The target is a DUF192 domain-containing protein from Ahrensia, and the sequence used here may be just one domain of it.

Target sequence: MKIFISLLMFFFAAACGNAQEPMRLDVHAEKLTVYDQAEMLGQFDIEIAHTEAQRSAGLMHRVDLPESSGMLFVFDGEAQRFFWMQNTPTPLDIIYADAKGVIVHIARDTTPFSTTPIPSRAPAQYAFEIHAGFSQKLGINVGQTLKHPVIGVAQ

Its binding site consists mostly of loops, with contributions from helix and strand residues, and mixes aromatic side chains and prolines with charged groups. The starting design is a 69-residue minibinder that meets this surface with its N-terminal loop and two helices.

Starting binder: MARDIDDGLTDEEIEQLFKKLKRQDFRDEESRRDARLLMDFIEEKLIESGNYKLLSELEKFIEEFDRRQ

This is the structural model for those sequences.
Amino acid sequence: MKIFISLLMFFFAAACGNAQEPMRLDVHAEKLTVYDQAEMLGQFDIEIAHTEAQRSAGLMHRVDLPESSGMLFVFDGEAQRFFWMQNTPTPLDIIYADAKGVIVHIARDTTPFSTTPIPSRAPAQYAFEIHAGFSQKLGINVGQTLKHPVIGVAQ
Amino acid sequence: MARDIDDGLTDEEIEQLFKKLKRQDFRDEESRRDARLLMDFIEEKLIESGNYKLLSELEKFIEEFDRRQ
């Protein structure tokens, strides 16, 4: 009987003493699509970070992000945003968009594990993160539009 | 990603950002613009945390930075 208590205490201690588990959110039922006017450039399965805790966790420690997947960060309004690659092993492109989902800036080919802040360079209400190189491959550029049911909704 | 840094920075992390900023060479217009955005962000965080000593240092740095234009 004492062995179960010791194993439980060891289990809690092991959890505290190791690398943090990556956050995994439900993949949303709707895909995020990128448009150049009427032309669809690509579609992505997305996880959505709505809360402060979710946005702060982001893709830290994630090594299993599928190639056609991304994370959409949703803020309560437009502001100058800063992201970094702290504890983030997967190289990413960071796509910043305004309240209407119009892309205002793209930080391409971010450096894993870097703690150099990456600005949106314009007010943004959304940040969309995908595998590095995909924004260039798909021809995703400033002025194009991110579309998803959560974009353009009052927060 | 990366994570949003608006709500997770410790005082030590803010100090490290300011140290990085002071060592950076701002030779091109883009890097100067990015530096100015970061200065505004750090200033906001220092006001929120009540770190008025470091805020004073930052304000002196901003004054020198703007003068070099």

None of these binders has been made or tested, so all structures and binding effects are predictions. Each mutant carries one or more swaps in the binder and is compared with the incumbent, the best design so far.

## Mutant 1: Met1

Swapping methionine 1 to glycine gives a mutant predicted to bind more tightly, and it becomes the incumbent. Met1 lies against target Phe83 and Glu129, with backbone hydrogen bonds to Thr88 and Glu129. Glycine keeps only the Glu129 bond. Lost contacts do not explain a gain, but a small, flexible terminus may settle more easily here.

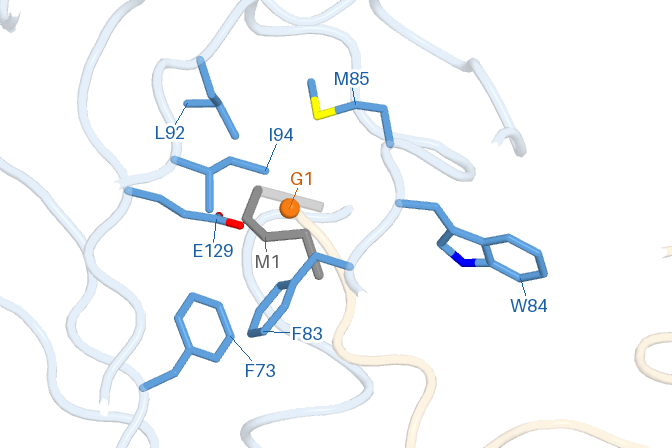
Methionine 1 (gray, old) to glycine (orange, new), with target residues including Phe83 and Glu129 in blue. Throughout, dashed lines are the polar contacts of just the one model drawn; the description keeps to bonds found in a majority of the models.

## Mutant 2: Asp34

Changing aspartate 34 to alanine makes predicted binding far weaker. From the second helix, Asp34 touches target Pro119 and forms a salt bridge with Arg121. Alanine cannot pair with that charge, a likely cause, although the mutant's placement is too uncertain to read new contacts.

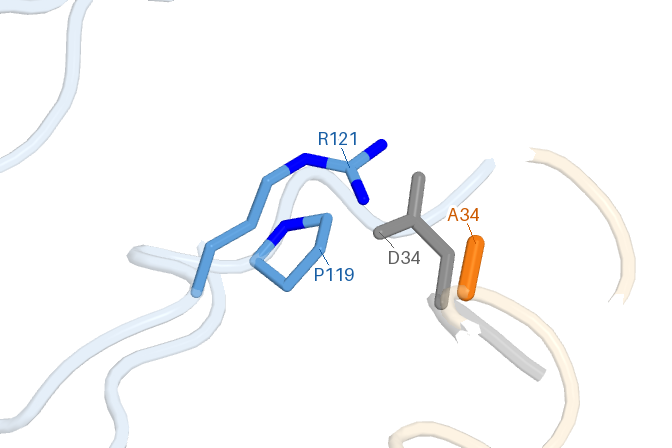
Aspartate 34 to alanine, beside target Pro119 and Arg121.

## Mutant 3: Asp4

With aspartate 4 to arginine, the design is predicted to bind more weakly. This loop position keeps its backbone hydrogen bond to target Arg55 and its packing against Arg55, Phe75 and Phe83. However, it now holds a positive charge near the target's Arg55 and Arg81, which probably repel it.

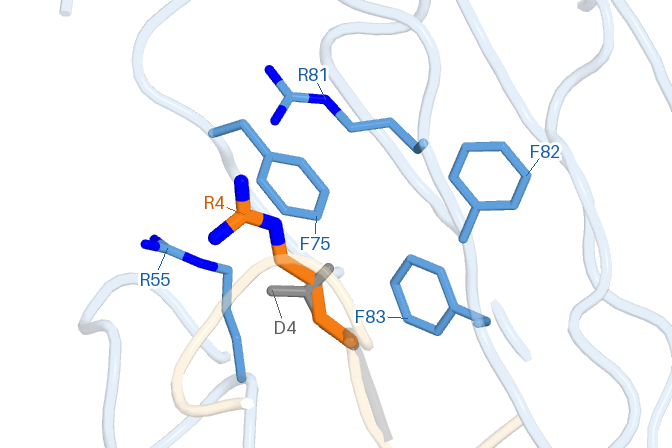
Aspartate 4 to arginine, among target Arg55, Phe75, Arg81 and Phe83.

## Mutant 4: Arg3

Arginine 3 to valine leaves predicted binding about the same, so the incumbent stays. Valine preserves the loop's contacts with target Ser56, Met60 and Trp84, including the backbone hydrogen bond to Trp84. Only the bond to target Gln86 disappears, suggesting that it contributes little.

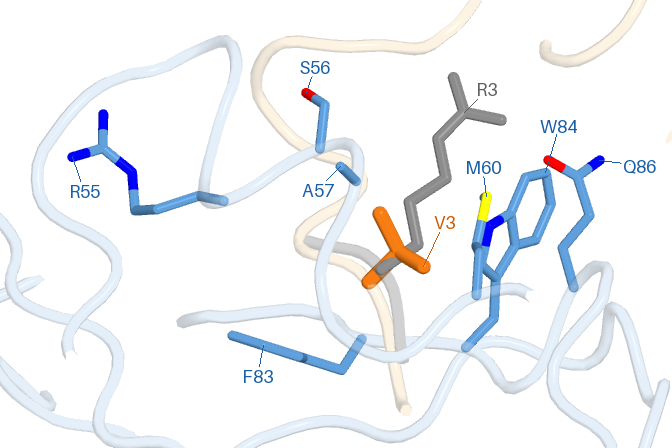
Arginine 3 to valine, near target Ser56, Met60, Trp84 and Gln86.

## Mutant 5: Asp4, Glu12 and Leu38

This mutant combines aspartate 4 to asparagine, glutamate 12 to glutamine and leucine 38 to threonine. It is predicted to bind far more tightly, and all three swaps carry forward.

Asn4 retains aspartate's contacts and adds a hydrogen bond to the backbone of target Phe82; an amide can donate such a bond, whereas a carboxylate cannot. Position 12, in the first helix, has no consistent target contact before or after. Thr38 stays against target Pro117 but leaves Phe82, which binder Leu37 now reaches. Binder Ile5 also gains contact with target Phe83. The new hydrogen bond is a plausible contributor, but no single swap can take the credit.

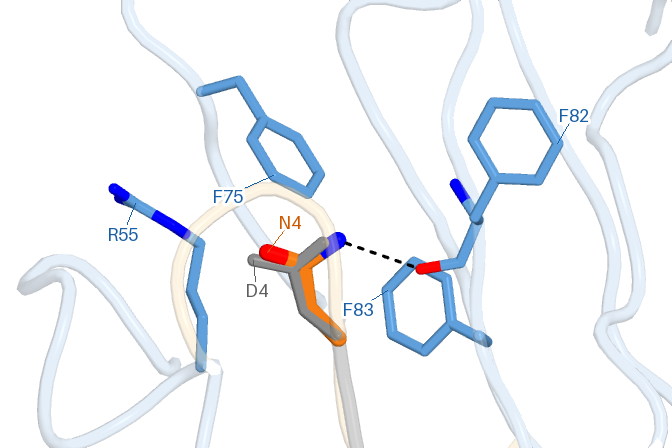
Aspartate 4 to asparagine, with target Arg55, Phe75, Phe82 and Phe83.

## Mutant 6: Leu17

After leucine 17 to methionine, predicted binding is essentially unchanged, and leucine stays. Either side chain reaches from the first helix to target Trp84 and Pro117, so flexible methionine appears to be an adequate hydrophobic substitute.

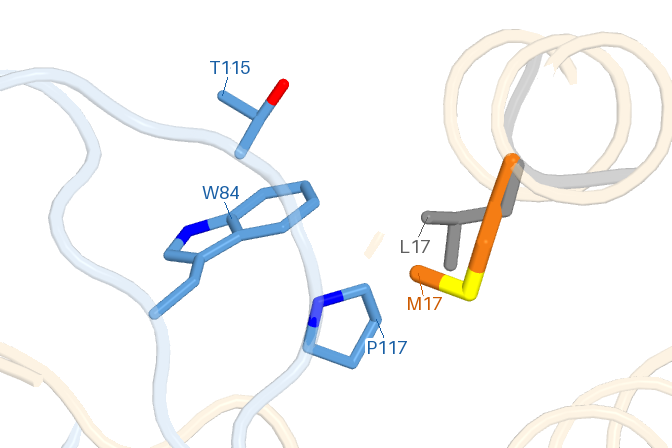
Leucine 17 to methionine, beside target Trp84 and Pro117.

## Mutant 7: Ala2, Arg3 and Glu30

Together, alanine 2 to valine, arginine 3 to isoleucine and glutamate 30 to asparagine yield a design predicted to bind far more weakly. In the incumbent, Ala2 and Arg3 both hydrogen-bond to the backbone of target Trp84, while binder Glu30 forms a salt bridge with target Arg121. The mutant has no reliable modelled arrangement. Branched residues might distort the loop, and asparagine removes a charge, but these effects cannot be separated.

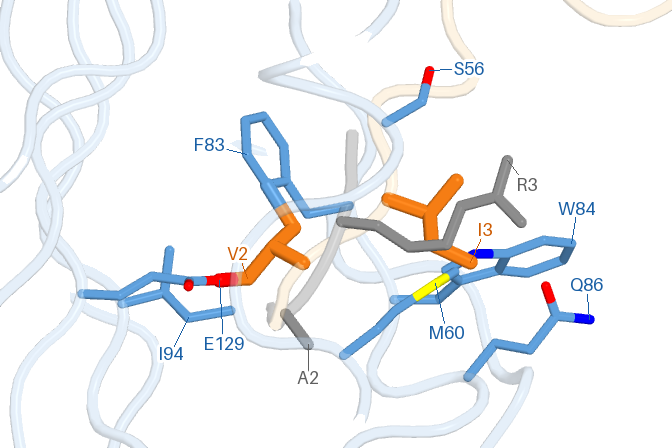
Alanine 2 to valine and arginine 3 to isoleucine, near target Ser56, Trp84 and Glu129.

## Mutant 8: Leu17

The leucine 17 to isoleucine mutant is predicted to bind more tightly and takes over as incumbent. Both residues touch target Trp84 and Pro117, so the contacts leave the gain unexplained. Isoleucine branches closer to the backbone and may fit this patch more snugly.

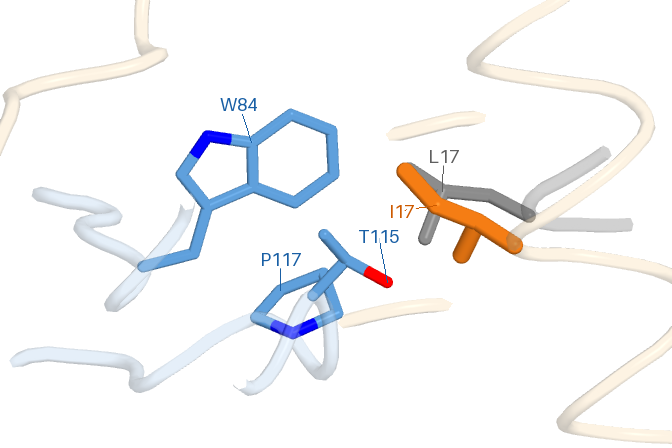
Leucine 17 to isoleucine, with target Trp84 and Pro117.

## Mutant 9: Asn4

Predicted binding is far weaker with asparagine 4 to tyrosine. Tyrosine gains packing and a hydrogen bond with target Arg81 but gives up the bond to the Phe82 backbone. Binder Asp6 also loses its salt bridge to Arg81 and its own bond to Phe82. The large ring seems to win its contacts at a neighbor's expense.

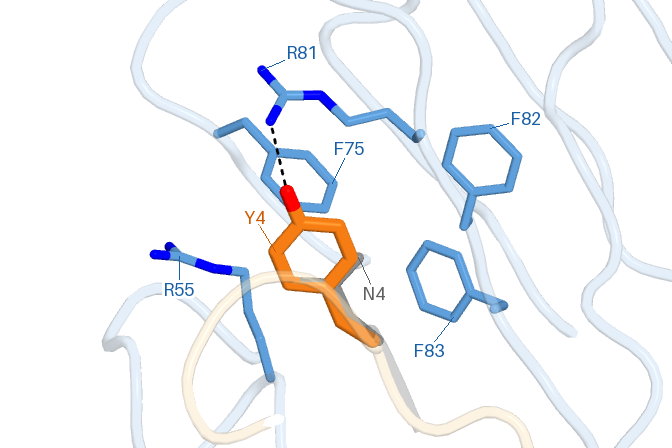
Asparagine 4 to tyrosine, among target Arg55, Arg81 and Phe82.

## Mutant 10: Gly1, Arg3 and Ile5

Glycine 1 to glutamine, arginine 3 to histidine and isoleucine 5 to leucine come together in a mutant predicted to bind more weakly. Gln1 adds packing and hydrogen bonds around target Thr88 and Glu129, and binder Leu5 keeps isoleucine's contacts. However, His3 lacks arginine's bonds to target Trp84 and Gln86, and binder Asn4 and Asp6 release the backbone of target Phe82. These losses may outweigh the gains, though the responsible swap is unclear.

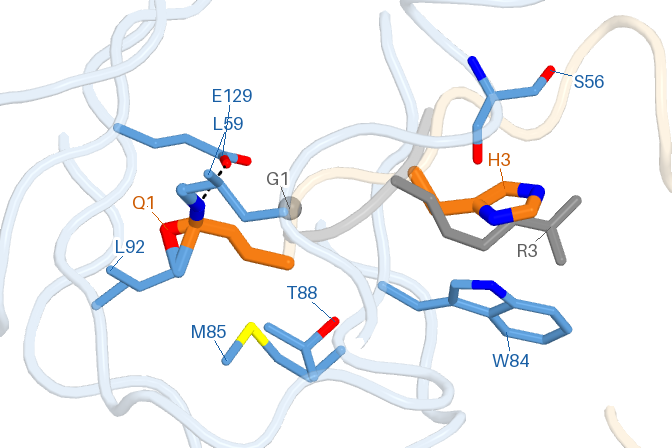
Arginine 3 to histidine and glycine 1 to glutamine, near target Trp84, Thr88 and Glu129.

## Mutant 11: Gly1

On its own, glycine 1 to glutamine weakens predicted binding. Glycine only grazes the surface, whereas glutamine rests against target Met85, Leu92 and Ile94 and hydrogen-bonds to Thr110. As with methionine, accommodating a side chain here may cost more than its contacts repay.

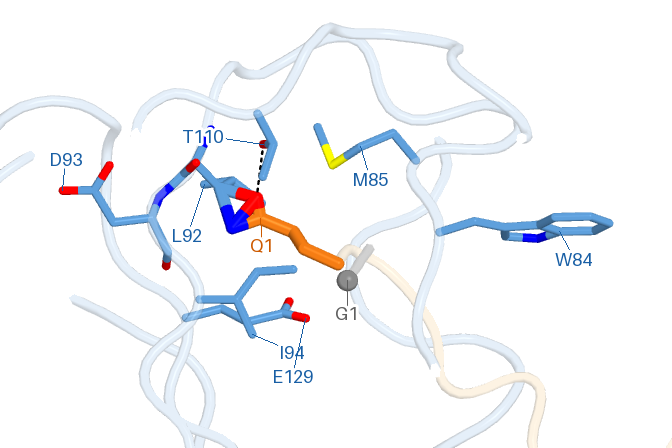
Glycine 1 to glutamine, with target Met85, Leu92, Ile94 and Thr110.

## Mutant 12: Leu37

With leucine 37 to asparagine, the binder is predicted to bind far more weakly. Leucine extends from the second helix onto target Phe82, Pro119 and Arg121, while asparagine makes only glancing contact. A polar amide is probably a poor replacement for that hydrophobic cover.

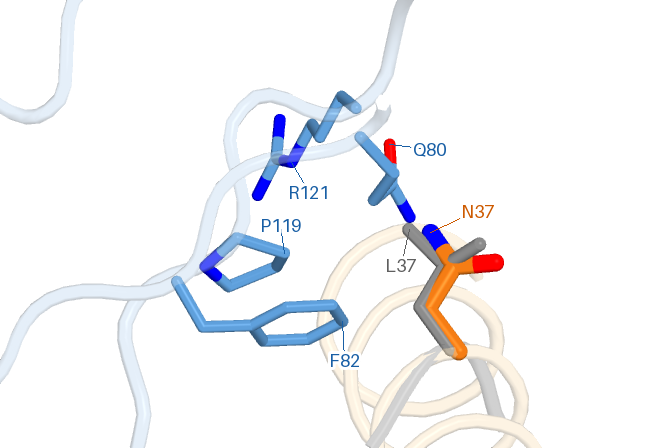
Leucine 37 to asparagine, beside target Phe82, Pro119 and Arg121.

## Mutant 13: Arg3, Asp7 and Thr38

The swaps are arginine 3 to glutamine, aspartate 7 to lysine and threonine 38 to alanine, and the result is predicted to bind more weakly. Lys7 touches target Glu52 and removes a like-charge pairing, while binder Ala38 still meets target Pro117. Gln3 loses the bonds to target Gln86 and the Ser56 backbone. Since valine gave up the Gln86 bond without evident cost, the contacts offer no clear explanation.

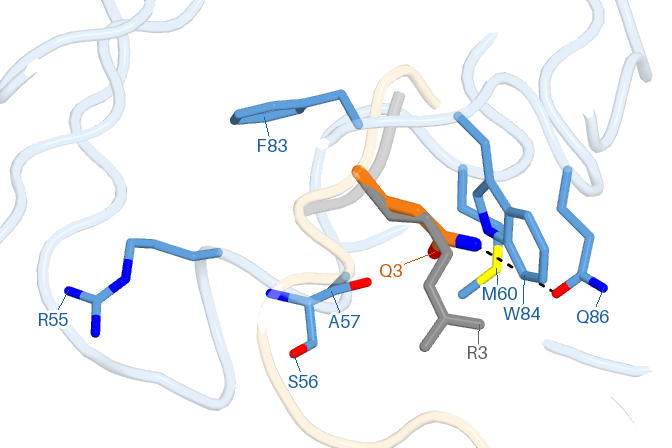
Arginine 3 to glutamine, near target Ser56, Trp84 and Gln86.

## Mutant 14: Leu9

Leucine 9 to lysine produces a large drop in predicted binding. This loop leucine leans on target Trp84, but lysine finds no lasting partner. Hydrogen bonds from binder Asn4 to target Phe82 and binder Lys20 to target Thr115 also go. Leucine may therefore both cover the tryptophan and steady its surroundings.

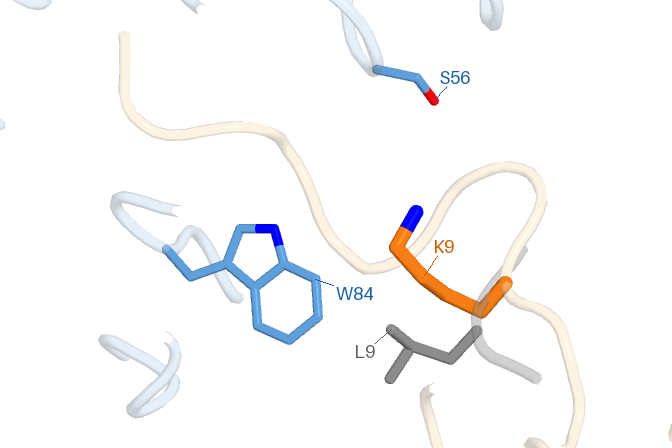
Leucine 9 to lysine, with target Ser56 and Trp84.

## Mutant 15: Ala2, Asn4 and Ile17

A mutant carrying alanine 2 to glutamine, asparagine 4 to isoleucine and isoleucine 17 to methionine is predicted to bind far more weakly. The binder's loop appears to slip by one residue. Gln2 takes Arg3's place against target Ser56 and Met60, Arg3 moves to target Arg55 and Phe75, and Ile4 adopts the contacts typical of Ile5. Met17 keeps isoleucine's partners. The shift may be the cost, but it cannot be assigned to one swap.

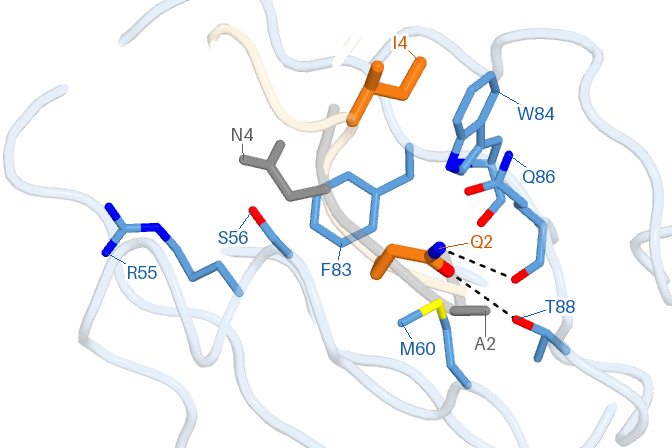
Alanine 2 to glutamine and asparagine 4 to isoleucine, among target Arg55, Ser56, Phe83 and Trp84.

## Mutant 16: Ile5

Swapping isoleucine 5 to valine leaves the design predicted to bind far more weakly. Valine keeps the backbone bond to target Phe82 and still touches Phe82 and Trp84, but no longer reaches Phe83 or Pro117. One carbon shorter, it apparently underfills this hydrophobic space.

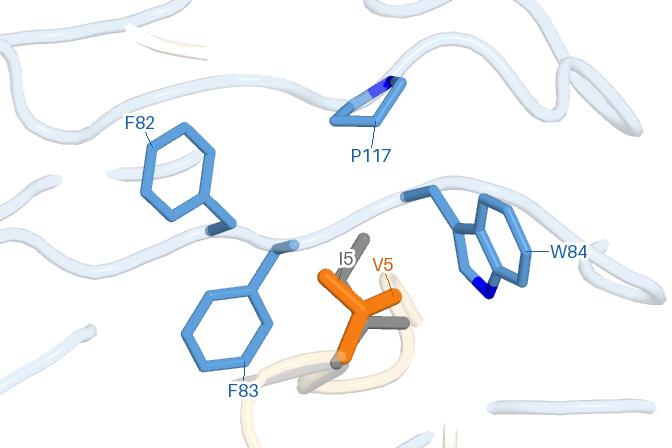
Isoleucine 5 to valine, with target Phe82, Phe83, Trp84 and Pro117.

## Mutant 17: Gly1

The glycine 1 to leucine mutant is predicted to bind more weakly. Where glycine hardly makes contact, leucine meets target Gly58, Leu59, Met60 and Thr88, and its backbone bonds to Thr88. Methionine, glutamine and leucine all trail glycine, which suggests that size or backbone freedom matters more here than polarity.

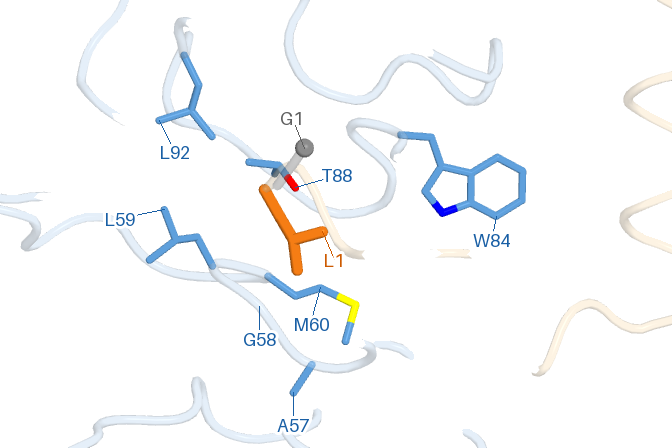
Glycine 1 to leucine, with the old binder overlaid on the new pose, near target Leu59, Met60 and Thr88.

## Mutant 18: Ile17

Isoleucine 17 to arginine gives a design predicted to bind far more weakly. Arginine still touches target Trp84 and bonds to the Thr115 backbone, but loses Pro117. The salt bridge between binder Asp6 and target Arg81 also disappears. Despite new contacts elsewhere, a charged group seems ill suited to a patch that accepts leucine, methionine and isoleucine.

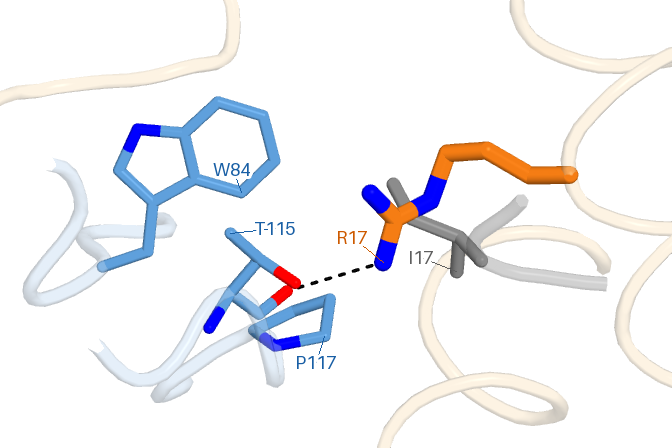
Isoleucine 17 to arginine, beside target Trp84, Thr115 and Pro117.

## What this target wants

The best design overall is mutant 8, predicted to bind far more tightly than the start, with a confidently modelled interface. It carries methionine 1 to glycine, aspartate 4 to asparagine, glutamate 12 to glutamine, leucine 17 to isoleucine and leucine 38 to threonine.

Final binder: GARNIDDGLTDQEIEQIFKKLKRQDFRDEESRRDARLTMDFIEEKLIESGNYKLLSELEKFIEEFDRRQ

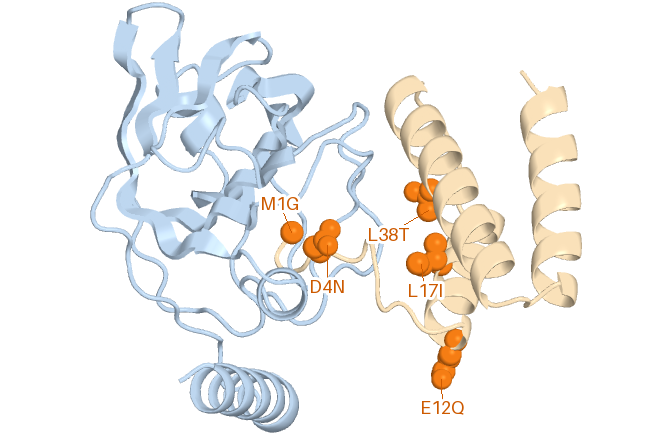
The final complex, with the target pale blue, the binder pale orange and side chains that differ from the start as orange spheres.

The predictions favor hydrophobic cover over the target's Phe82, Phe83, Trp84, Pro117 and Pro119. The binder supplies it through Ile5, Leu9, Ile17 and Leu37, along with Phe41, which no swap probes. An acidic residue at binder position 34, paired with target Arg121, also appears important.

In the binder's N-terminal loop, the predictions favor glycine at position 1 and intact backbone hydrogen bonds to target Arg55, Phe82 and Trp84. Binder position 3 accepts arginine or valine. Position 4 seems suited to a compact amide that leaves Asp6 free to pair with target Arg81, although asparagine's benefit is seen only alongside two other swaps.

The swaps to avoid, by these predictions, are added bulk at binder position 1, arginine or tyrosine at 4, a shorter side chain at 5, loss of the acid at 34, and charged or polar residues at 9, 17 and 37.